The target is Cell wall mannoprotein 1 from Pseudogymnoascus.

Target sequence: MKFSTPLFALGFALSVTASPLEVRDIAAFKTVIASIQTDTDALDTAIKAFTSDGAAVQAGSDKLVGTINAGVTTINAQPVLSDLDALGLTTPVNTLNDHVTTVVDDSIAKKDAFATACLGPAVLADLEAQLAASKALATAVTAKVSDLLKPTAAQLAGKISANIQRGVDAFTGVAGC

Starting minibinder sequence: SMSDFLDELDIEQLSSDGKGLHVFKIKGNRYYALVDDGVYALLNKDVNFIYFDTYEDLKDYIRSLV

Modelled complex:
């Protein structure tokens, strides 16, 4: 096909009418997801660095839970998404879930170190707080998708909850001291 | 049309949003196909959203699920 006109004639010179508008309504949702991913990765860094002092892990967990709860407030203020926009969120949410897998796996890999430091119950409490916050976020997002997509929202929320539940299960019964 | 294509394959159609989104089942799995103004996409059973370069590529993907 002959090239459509250069970028200057189609896209940016005509931005009022020709700009790609299809993702603007979801910007707040994407920002919330990106903030959670950033804090998930920061928590993972703290977990990988953990040897005996749990202060950084605790601070990372508290920050992540706070970011998720702030995200609930932001999403509750948004209008219902179009079906196209809601479907477009599945990619960044699945990406976030891959990062959740990493932090849960890394937490489990550190289980003996946490147990030696008498932090089993503290890590369990952190994971339970993260699970509760993620469920609140899932509820908020589900209220912002059409009835057609609510089964999809439930399925995706279930993937994330199951991922965090792996961590909860692994730390259940890990002794303090 | 996507609806006609799904009918040709005897695929159970569940609903449509009237704007190019079609919901259907294959072997008990739920799928969402989007055909809207040059956008060809599908949400698969694992909740992964896949874009296709052409309508024929989207249809070929659906054929492979049957």
């Amino acid at each position: 096909m002959k090239f459509s006109t250069p970028l200057f004639a189609l896209g940016f010179a005509l931005s009022v009418t020709a700009s790609p508008l299809e993702v603007r309504d979801i910007a707040a949702f994407k920002t919330v997801i990106a903030s959670i991913q950033t804090d998930t990765d920061a928590l993972d860094t703290a977990i990988k660095a953990f040897t005996s002092d749990g202060a950084a892990v605790q601070a990372g967990s508290d920050k992540l839970v706070g970011t998720i709860n702030a995200g609930v407030t932001t999403i509750n203020a948004q209008p219902v998404l179009s079906d196209l926009d809601a479907l477009g969120l599945t990619t960044p949410v699945n990406t976030l879930n891959d990062h959740v897998t990493t932090v849960v796996d890394d937490s489990i890999a550190k289980k003996d170190a946490f147990a030696t430091a008498c932090l089993g119950p503290a890590v369990l409490a952190d994971l339970e707080a993260q699970l509760a916050a993620s469920k609140a976020l899932a509820t908020a997002v589900t209220a912002k998708v059409s009835d057609l997509l609510k089964p999809t929202a439930a399925q995706l929320a279930g993937k994330i909850s199951a991922n965090i539940q792996r961590g909860v299960d692994a730390f259940t019964g890990v002794a303090g001291c | 049309s996507m609806s006609d294509f799904l009918d040709e394959l005897d695929i159970e159609q569940l609903s449509s949003d009237g704007k190019g989104l079609h919901v259907f089942k294959i072997k008990g799995n739920r799928y969402y196909a989007l055909v809207d103004d040059g956008v060809y996409a599908l949400l698969n059973k694992d909740v992964n959203f896949i874009y296709f370069d052409t309508y024929e590529d989207l249809k070929d993907y659906i054929r492979s699920l049957v």

Every structure described here, and every gain, loss or lack of change, is a computational estimate rather than a measurement.

The binder's Val47, on strand 5, rests against the target's Thr90, Gln155 and Leu156. Is it true that Val47→Gln would impair recognition?

Not true; predicted recognition stays about steady. Glutamine keeps a backbone hydrogen bond to target Asn94 and adds a bond to Gln155, while binder Lys45 loses its own bond to that residue. The exchange may simply cancel out. The starting design remains the parent, the best design so far, on which each trial builds.

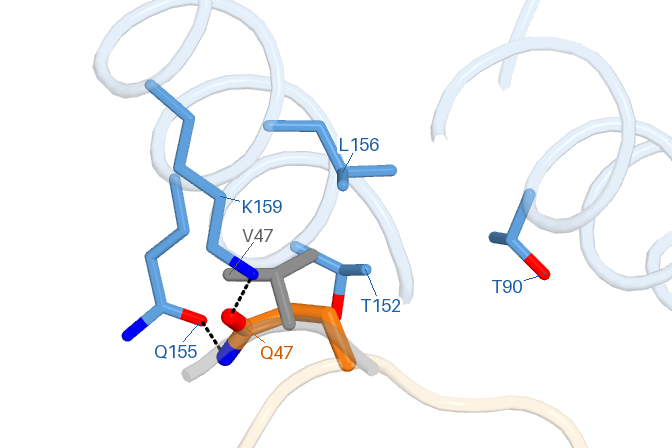
Val47→Gln near target Thr90, Gln155 and Leu156, with the old side chain gray, the new one orange and target residues blue. Each close-up shows one of several predicted models, with close polar atoms joined by dashes; a bond that most other predictions lack is treated as absent in the text.

Asp46, in a binder loop, hydrogen-bonds through its backbone to target Lys159. Is Asp46→Tyr beneficial, detrimental or neutral?

Neutral, by prediction, so the parent stays. Tyrosine makes the same bond, and binder Phe49 gains contact with target Gly88. A backbone bond needs no particular side chain, which probably explains the tolerance.

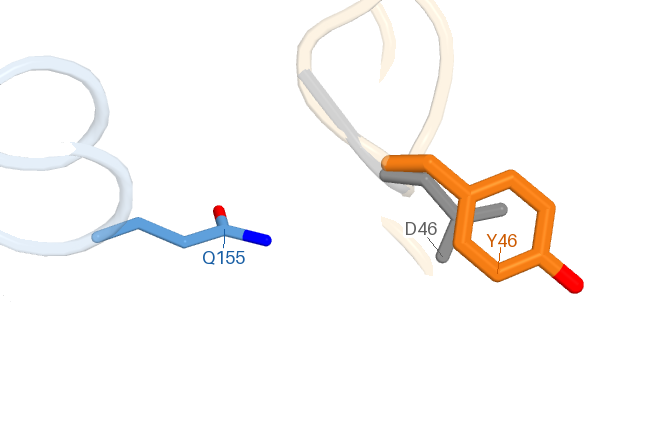
Asp46→Tyr, shown with target Gln155.

The binder's Leu21, on strand 2, lies against target Asp83 and Leu87, while its Arg30, on strand 3, grazes target Pro151. Suppose Leu21→Phe and Arg30→Phe were present. Would this be a poorer binder?

Yes, it is predicted to be poorer, and the pair is dropped. The variant cannot be placed reliably on the target, so there are no new contacts to interpret. Either rigid ring might fit badly, but the trial does not separate them.

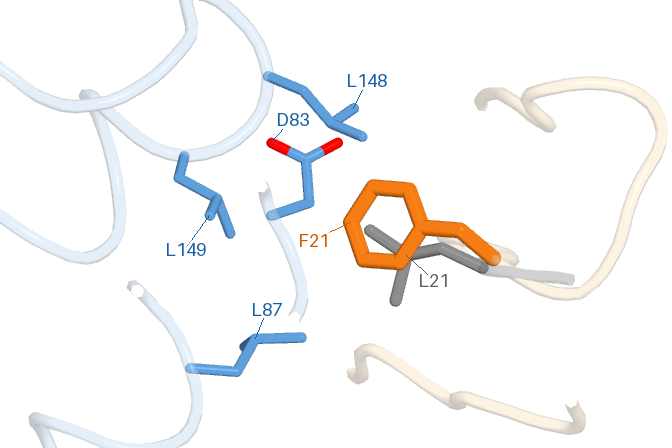
Leu21→Phe laid onto the parent's pose, near target Asp83, Leu87, Leu148 and Leu149.

On strand 1, the binder's Asp17 sits near the target's Asp83, another negative charge. Its Tyr32, on strand 3, touches target Leu149 and hydrogen-bonds to Thr152 and the Leu148 backbone. If we make Asp17→Phe and Tyr32→Ile, do we lose affinity?

No, we gain predicted affinity, and both replacements enter the parent. Phe17 has no consistent contact, Ile32 meets target Leu87, and binder Arg30 takes over the tyrosine's hydrogen bonds. Binder Leu43 and Val47 lose their packing against target Leu87 and Thr90, respectively. Relief of charge repulsion and the new hydrophobic contact may both help, though neither replacement can be credited alone.

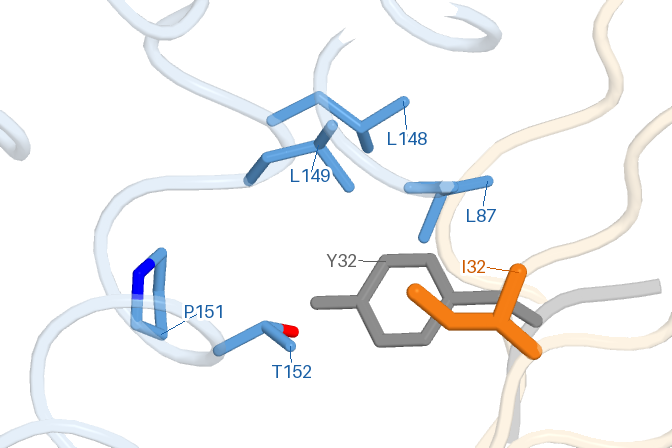
Tyr32→Ile among target Leu87, Leu148, Leu149 and Thr152.

The binder's Ile32 now touches target Leu87, and its Phe49, on strand 5, covers target Leu87 and Thr90. How do Ile32→Trp and Phe49→Tyr alter the way the binder recognises the target?

Predicted recognition worsens greatly, and neither is kept. No dependable arrangement of the complex emerges. Tryptophan may be too bulky, or the tyrosine hydroxyl may be buried without a partner, but no contacts are available to test either idea.

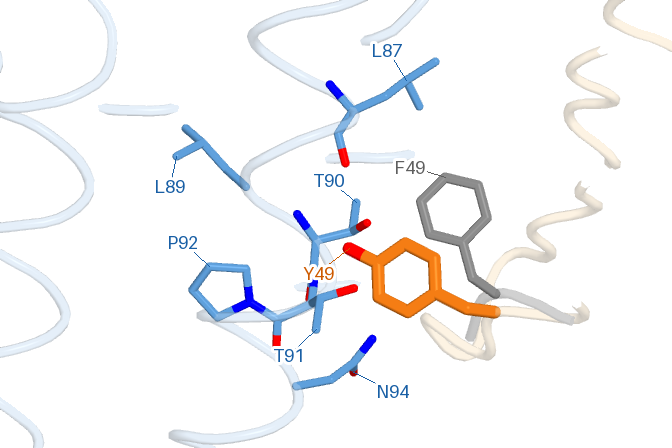
Phe49→Tyr superimposed on the parent's pose, near target Leu87, Thr90, Thr91 and Asn94.

Ser15, on the binder's first strand, lies against target Leu148. Ser15→Gly would impair recognition: true or false?

False; recognition is predicted to improve, and Gly15 is carried forward. Glycine only brushes Leu148, but the binder shifts and its Phe17 reaches target Leu84. Binder Leu43 loses its packing on target Thr90, as does binder Phe49 on target Leu87. Removing the side chain may let strand 1 settle where its aromatic ring is more useful.

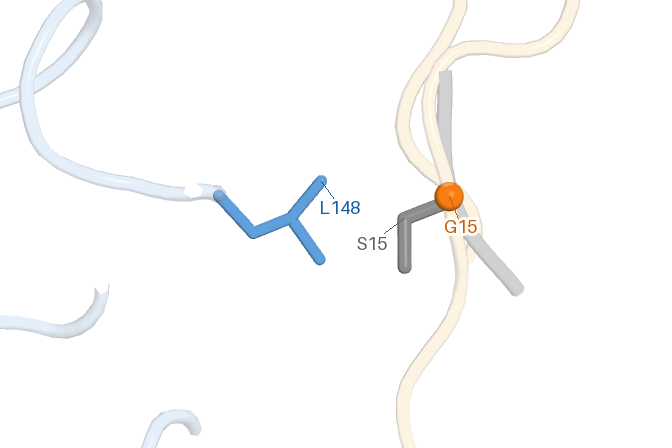
Ser15→Gly beside target Leu148, with the old binder laid onto the new pose.

The binder's Leu34, on strand 3, just reaches target Leu84, and its Asp46 still bonds through the backbone to target Lys159. Which word fits Leu34→Tyr with Asp46→Arg: beneficial, detrimental or neutral?

Detrimental, and strongly so in the prediction; the parent stands. The variant's placement is too uncertain to reveal why. Tyrosine could crowd Leu84, or arginine could be repelled by the positive Lys159.

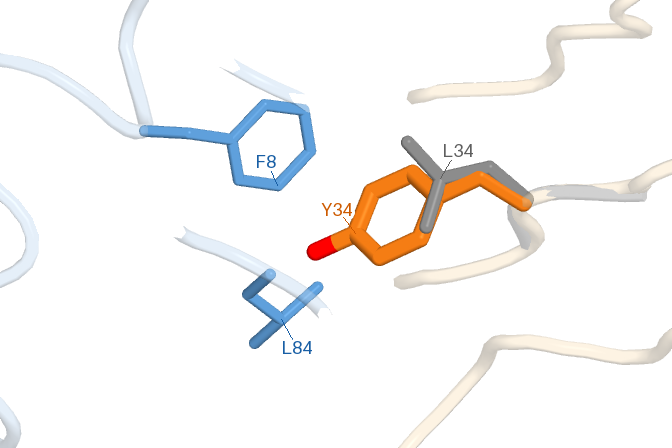
Leu34→Tyr laid onto the parent's pose, with target Phe8 and Leu84.

In this parent, the binder's Phe49 rests on target Thr90. Supposing Phe49→Val were present, would the design become a poorer binder?

Yes, a much poorer one by prediction, so phenylalanine stays. Valine only skims target Thr90 and Thr91. Binder Leu43 regains Thr90, but binder Phe17 loses target Leu84. Valine is hydrophobic but apparently lacks the reach of the ring, which may also help position the rest of the interface.

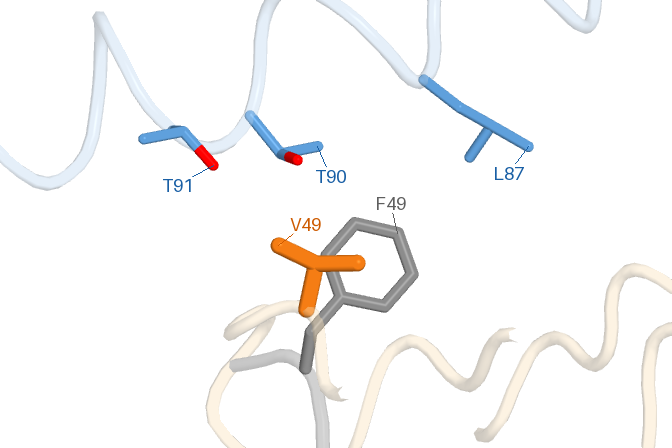
Phe49→Val near target Leu87, Thr90 and Thr91.

The binder's Ile32 contacts target Leu87 and Thr152, while its Leu34 lightly touches target Leu84. If we make Ile32→Val and Leu34→Phe, do we lose affinity?

Yes, computed affinity falls steeply, and both are discarded. Phe34 presses against Leu84, but Val32 hardly reaches the target. Binder Arg30 gains packing on target Thr152 while losing its bond to Leu148, and binder Leu21 leaves target Asp83. The added contacts seem not to repay the losses, though each replacement's share is unknown.

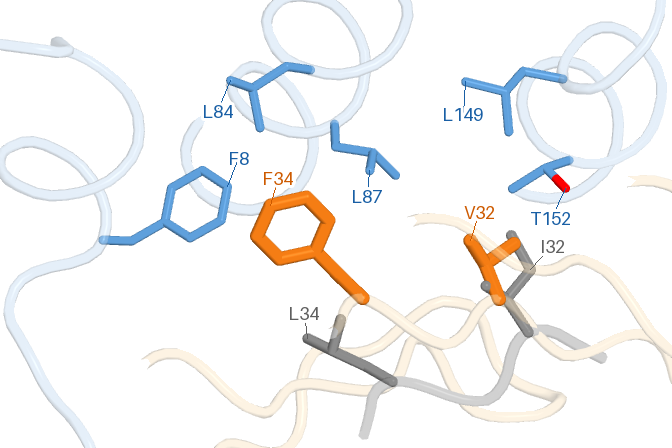
Ile32→Val and Leu34→Phe, with target Leu84, Leu87, Leu149 and Thr152.

With binder Leu34 at the edge of target Leu84 and binder Phe49 against target Thr90, how do Leu34→Ile and Phe49→Asn change recognition?

Modelled recognition becomes far worse, and the parent is retained. The complex has no trustworthy geometry. Trading the ring for a small polar amide is a plausible cause, given the result with Val49, but Ile34 may contribute too.

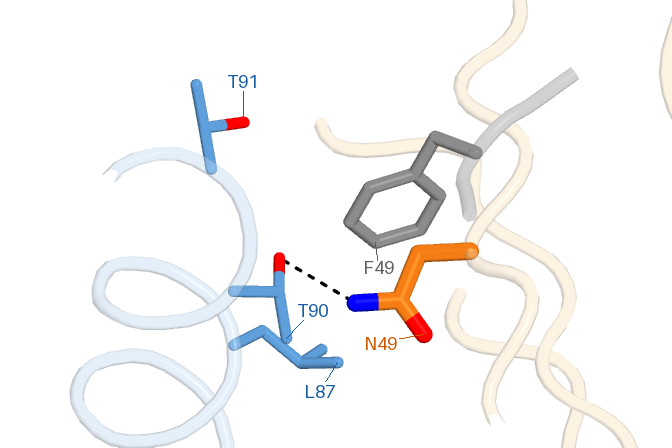
Phe49→Asn near target Leu87, Thr90 and Thr91.

The binder's Val47 sits against target Gln155 and Leu156, with its backbone bonded to Asn94. Is it true that Val47→Ile would impair recognition?

True, predicted recognition is impaired, and valine remains. Isoleucine makes the same contacts, so these do not explain the decline. Because the longer, flexible glutamine is tolerated in the starting design, shape may matter more than size here.

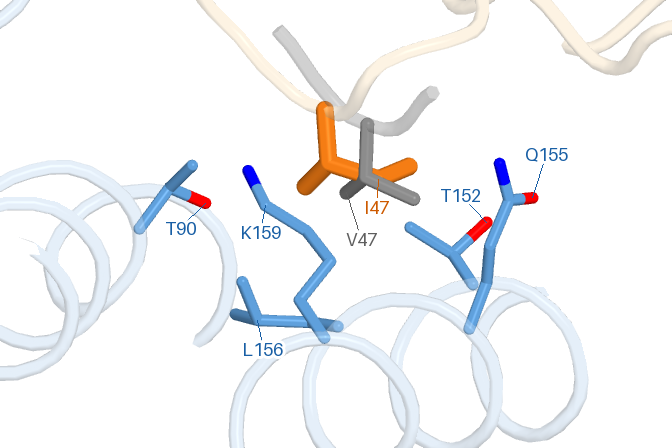
Val47→Ile among target Thr90, Gln155, Leu156 and Lys159.

Asn48, on the binder's fifth strand, hydrogen-bonds to target Asn94 and Lys159. Would you call Asn48→Lys beneficial, detrimental or neutral?

The prediction is neutral, which leaves the parent unchanged. Lysine gives up those bonds but lies along Asn94, and binder Leu43 picks up target Thr90. The new packing may compensate, or the bonds may be worth little in competition with water.

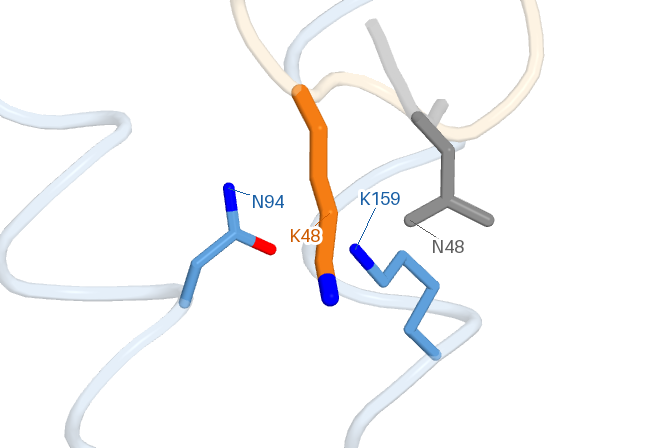
Asn48→Lys beside target Asn94 and Lys159.

The binder's Gly15 makes only glancing contact with target Leu148. Suppose Gly15→Tyr were present. Would binding be poorer?

Yes, it is expected to be poorer, so glycine is kept. Tyrosine does pack against Leu148, but binder Phe17 loses target Asp83 and Leu84, and binder Leu21 also loses Asp83. As with serine, a side chain here appears to make a local contact at its neighbours' expense.

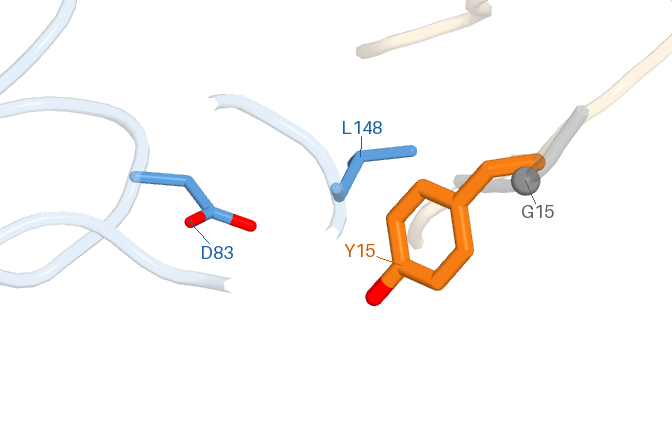
Gly15→Tyr, with target Asp83 and Leu148.

The binder's Leu21 touches target Asp83, Leu84 and Leu87. If we make Leu21→Ile, does affinity drop?

No, predicted affinity rises, and this variant becomes the parent. Ile21 keeps only Leu87, and binder Ile32 eases away from that residue, but binder Phe17 now also reaches target Leu87, Leu148 and Leu149. Moving the side chain's branch nearer the backbone probably makes room for the ring to nestle among these leucines.

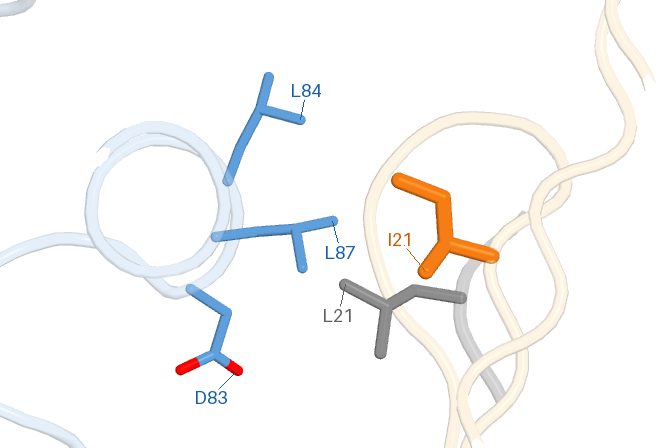
Leu21→Ile near target Asp83, Leu84 and Leu87.

Val23, on the binder's second strand, leans on target Leu148. How does Val23→Leu affect recognition?

Recognition worsens in the prediction, and the replacement is left out. Leucine touches the same residue, so the contacts offer no explanation. Valine's compact shape and greater preference for a β-strand may suit this position better.

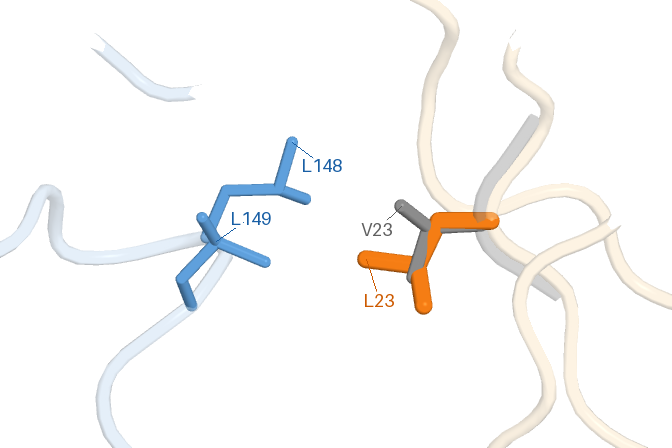
Val23→Leu beside target Leu148 and Leu149.

The binder's Ile32 is now in only light contact with target Leu87, Leu149 and Thr152. Ile32→Ser would impair recognition: is that true?

True, and the predicted loss is large, so isoleucine stays. Serine makes no lasting contact. Binder Ile21 takes target Leu84 from binder Phe17, and binder Val47 loses a backbone bond to target Lys159. Isoleucine probably fills hydrophobic space and supports its neighbours in a way that a small polar residue cannot.

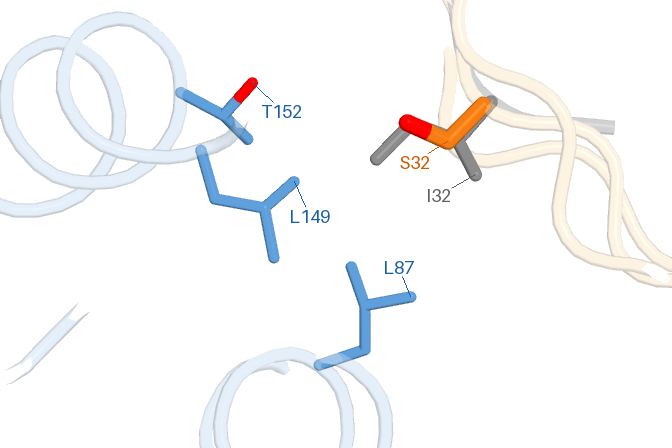
Ile32→Ser among target Leu87, Leu149 and Thr152.

Leu43, on the binder's fourth strand, meets target Thr90 in this parent. Is Leu43→Asn best described as beneficial, detrimental or neutral?

Detrimental, by a wide computed margin, and it is not adopted. No reliable bound position is found. Asparagine is close to leucine in size, so the cost of burying a polar amide is a reasonable guess at the cause.

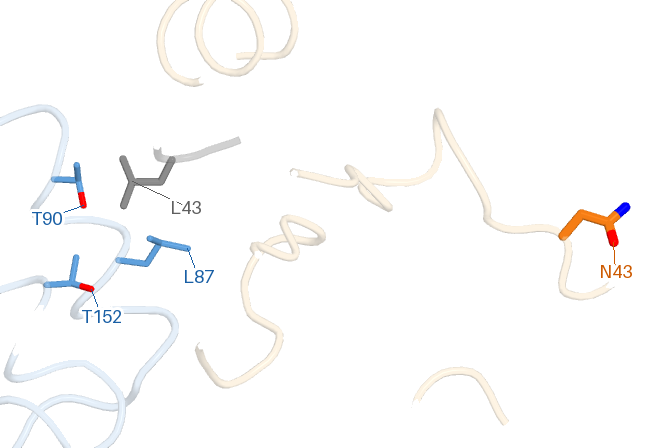
Leu43→Asn overlaid on the parent's pose, with target Leu87, Thr90 and Thr152.

The binder's Phe17 spans target Asp83, Leu84, Leu87, Leu148 and Leu149, and its Leu43 touches target Thr90. With Phe17→Tyr and Leu43→Phe present, would this be a poorer binder?

Yes, a far poorer one is predicted, and the parent holds. The way the variant sits on the target is unresolved. A hydroxyl among leucines could be costly, as could a bulky ring at position 43, but the two effects cannot be told apart.

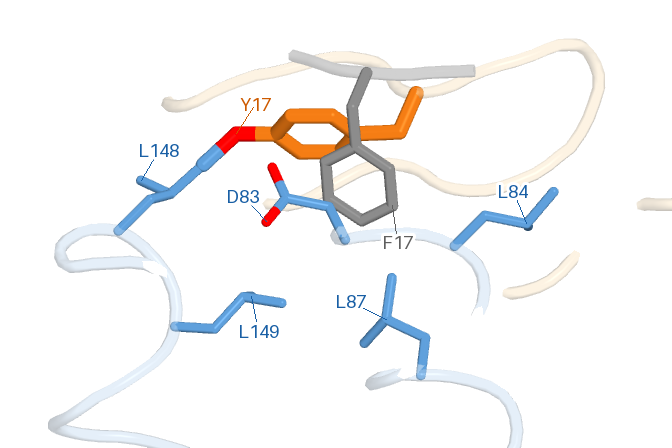
Phe17→Tyr among target Asp83, Leu84, Leu87, Leu148 and Leu149.

The best design overall carries Ser15→Gly, Asp17→Phe, Leu21→Ile and Tyr32→Ile. It is predicted to bind far better than the starting design, and its interface is modelled with confidence.

Final sequence: SMSDFLDELDIEQLGSFGKGIHVFKIKGNRYIALVDDGVYALLNKDVNFIYFDTYEDLKDYIRSLV

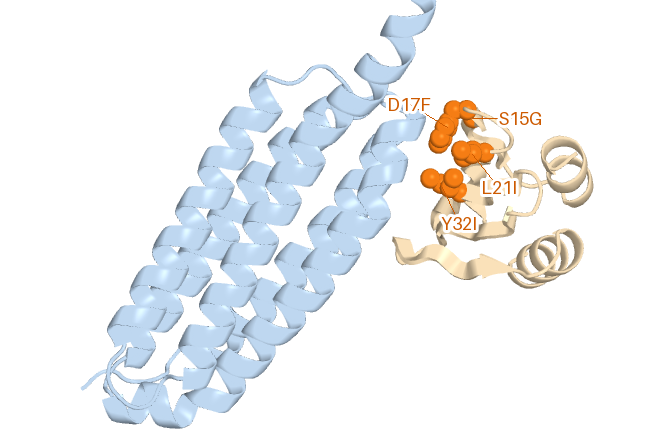
The final complex, with the target pale blue, the binder pale orange and the side chains that differ from the start as orange spheres.

What, then, does this target want from a binder?

The predictions favor closely fitted hydrophobic side chains over the target's Leu84, Leu87, Leu148 and Leu149. On the binder, Phe17 bridges this patch, apparently given room by Gly15 and Ile21, while Val23, Ile32 and Leu34 supply aliphatic surface around it. Toward target Thr90, they favor leucine at binder position 43 and a phenylalanine ring at 49, with the binder's compact Val47 against target Gln155 and Leu156.

Hydrogen bonds complete the modelled interface. Binder Arg30 reaches the backbone of target Leu148, and the backbone of binder residues 45 to 47 engages target Asn94, Gln155 and Lys159. This stretch allows some variety, accepting Tyr46, Gln47 or Lys48 in the binder without clear gain or loss.

The predictions disfavor serine or tyrosine at binder position 15, larger aliphatic residues at 23 and 47, small or polar substitutes such as Ser32 and Asn43, and loss of the ring at 49. Paired replacements suggest, less firmly, avoiding a negative charge near target Asp83, new aromatic rings at binder positions 21, 30, 32, 34 and 43, and hydroxyls on the rings at 17 and 49. Throughout, a side chain's effect on its neighbours appears to matter as much as its own contacts.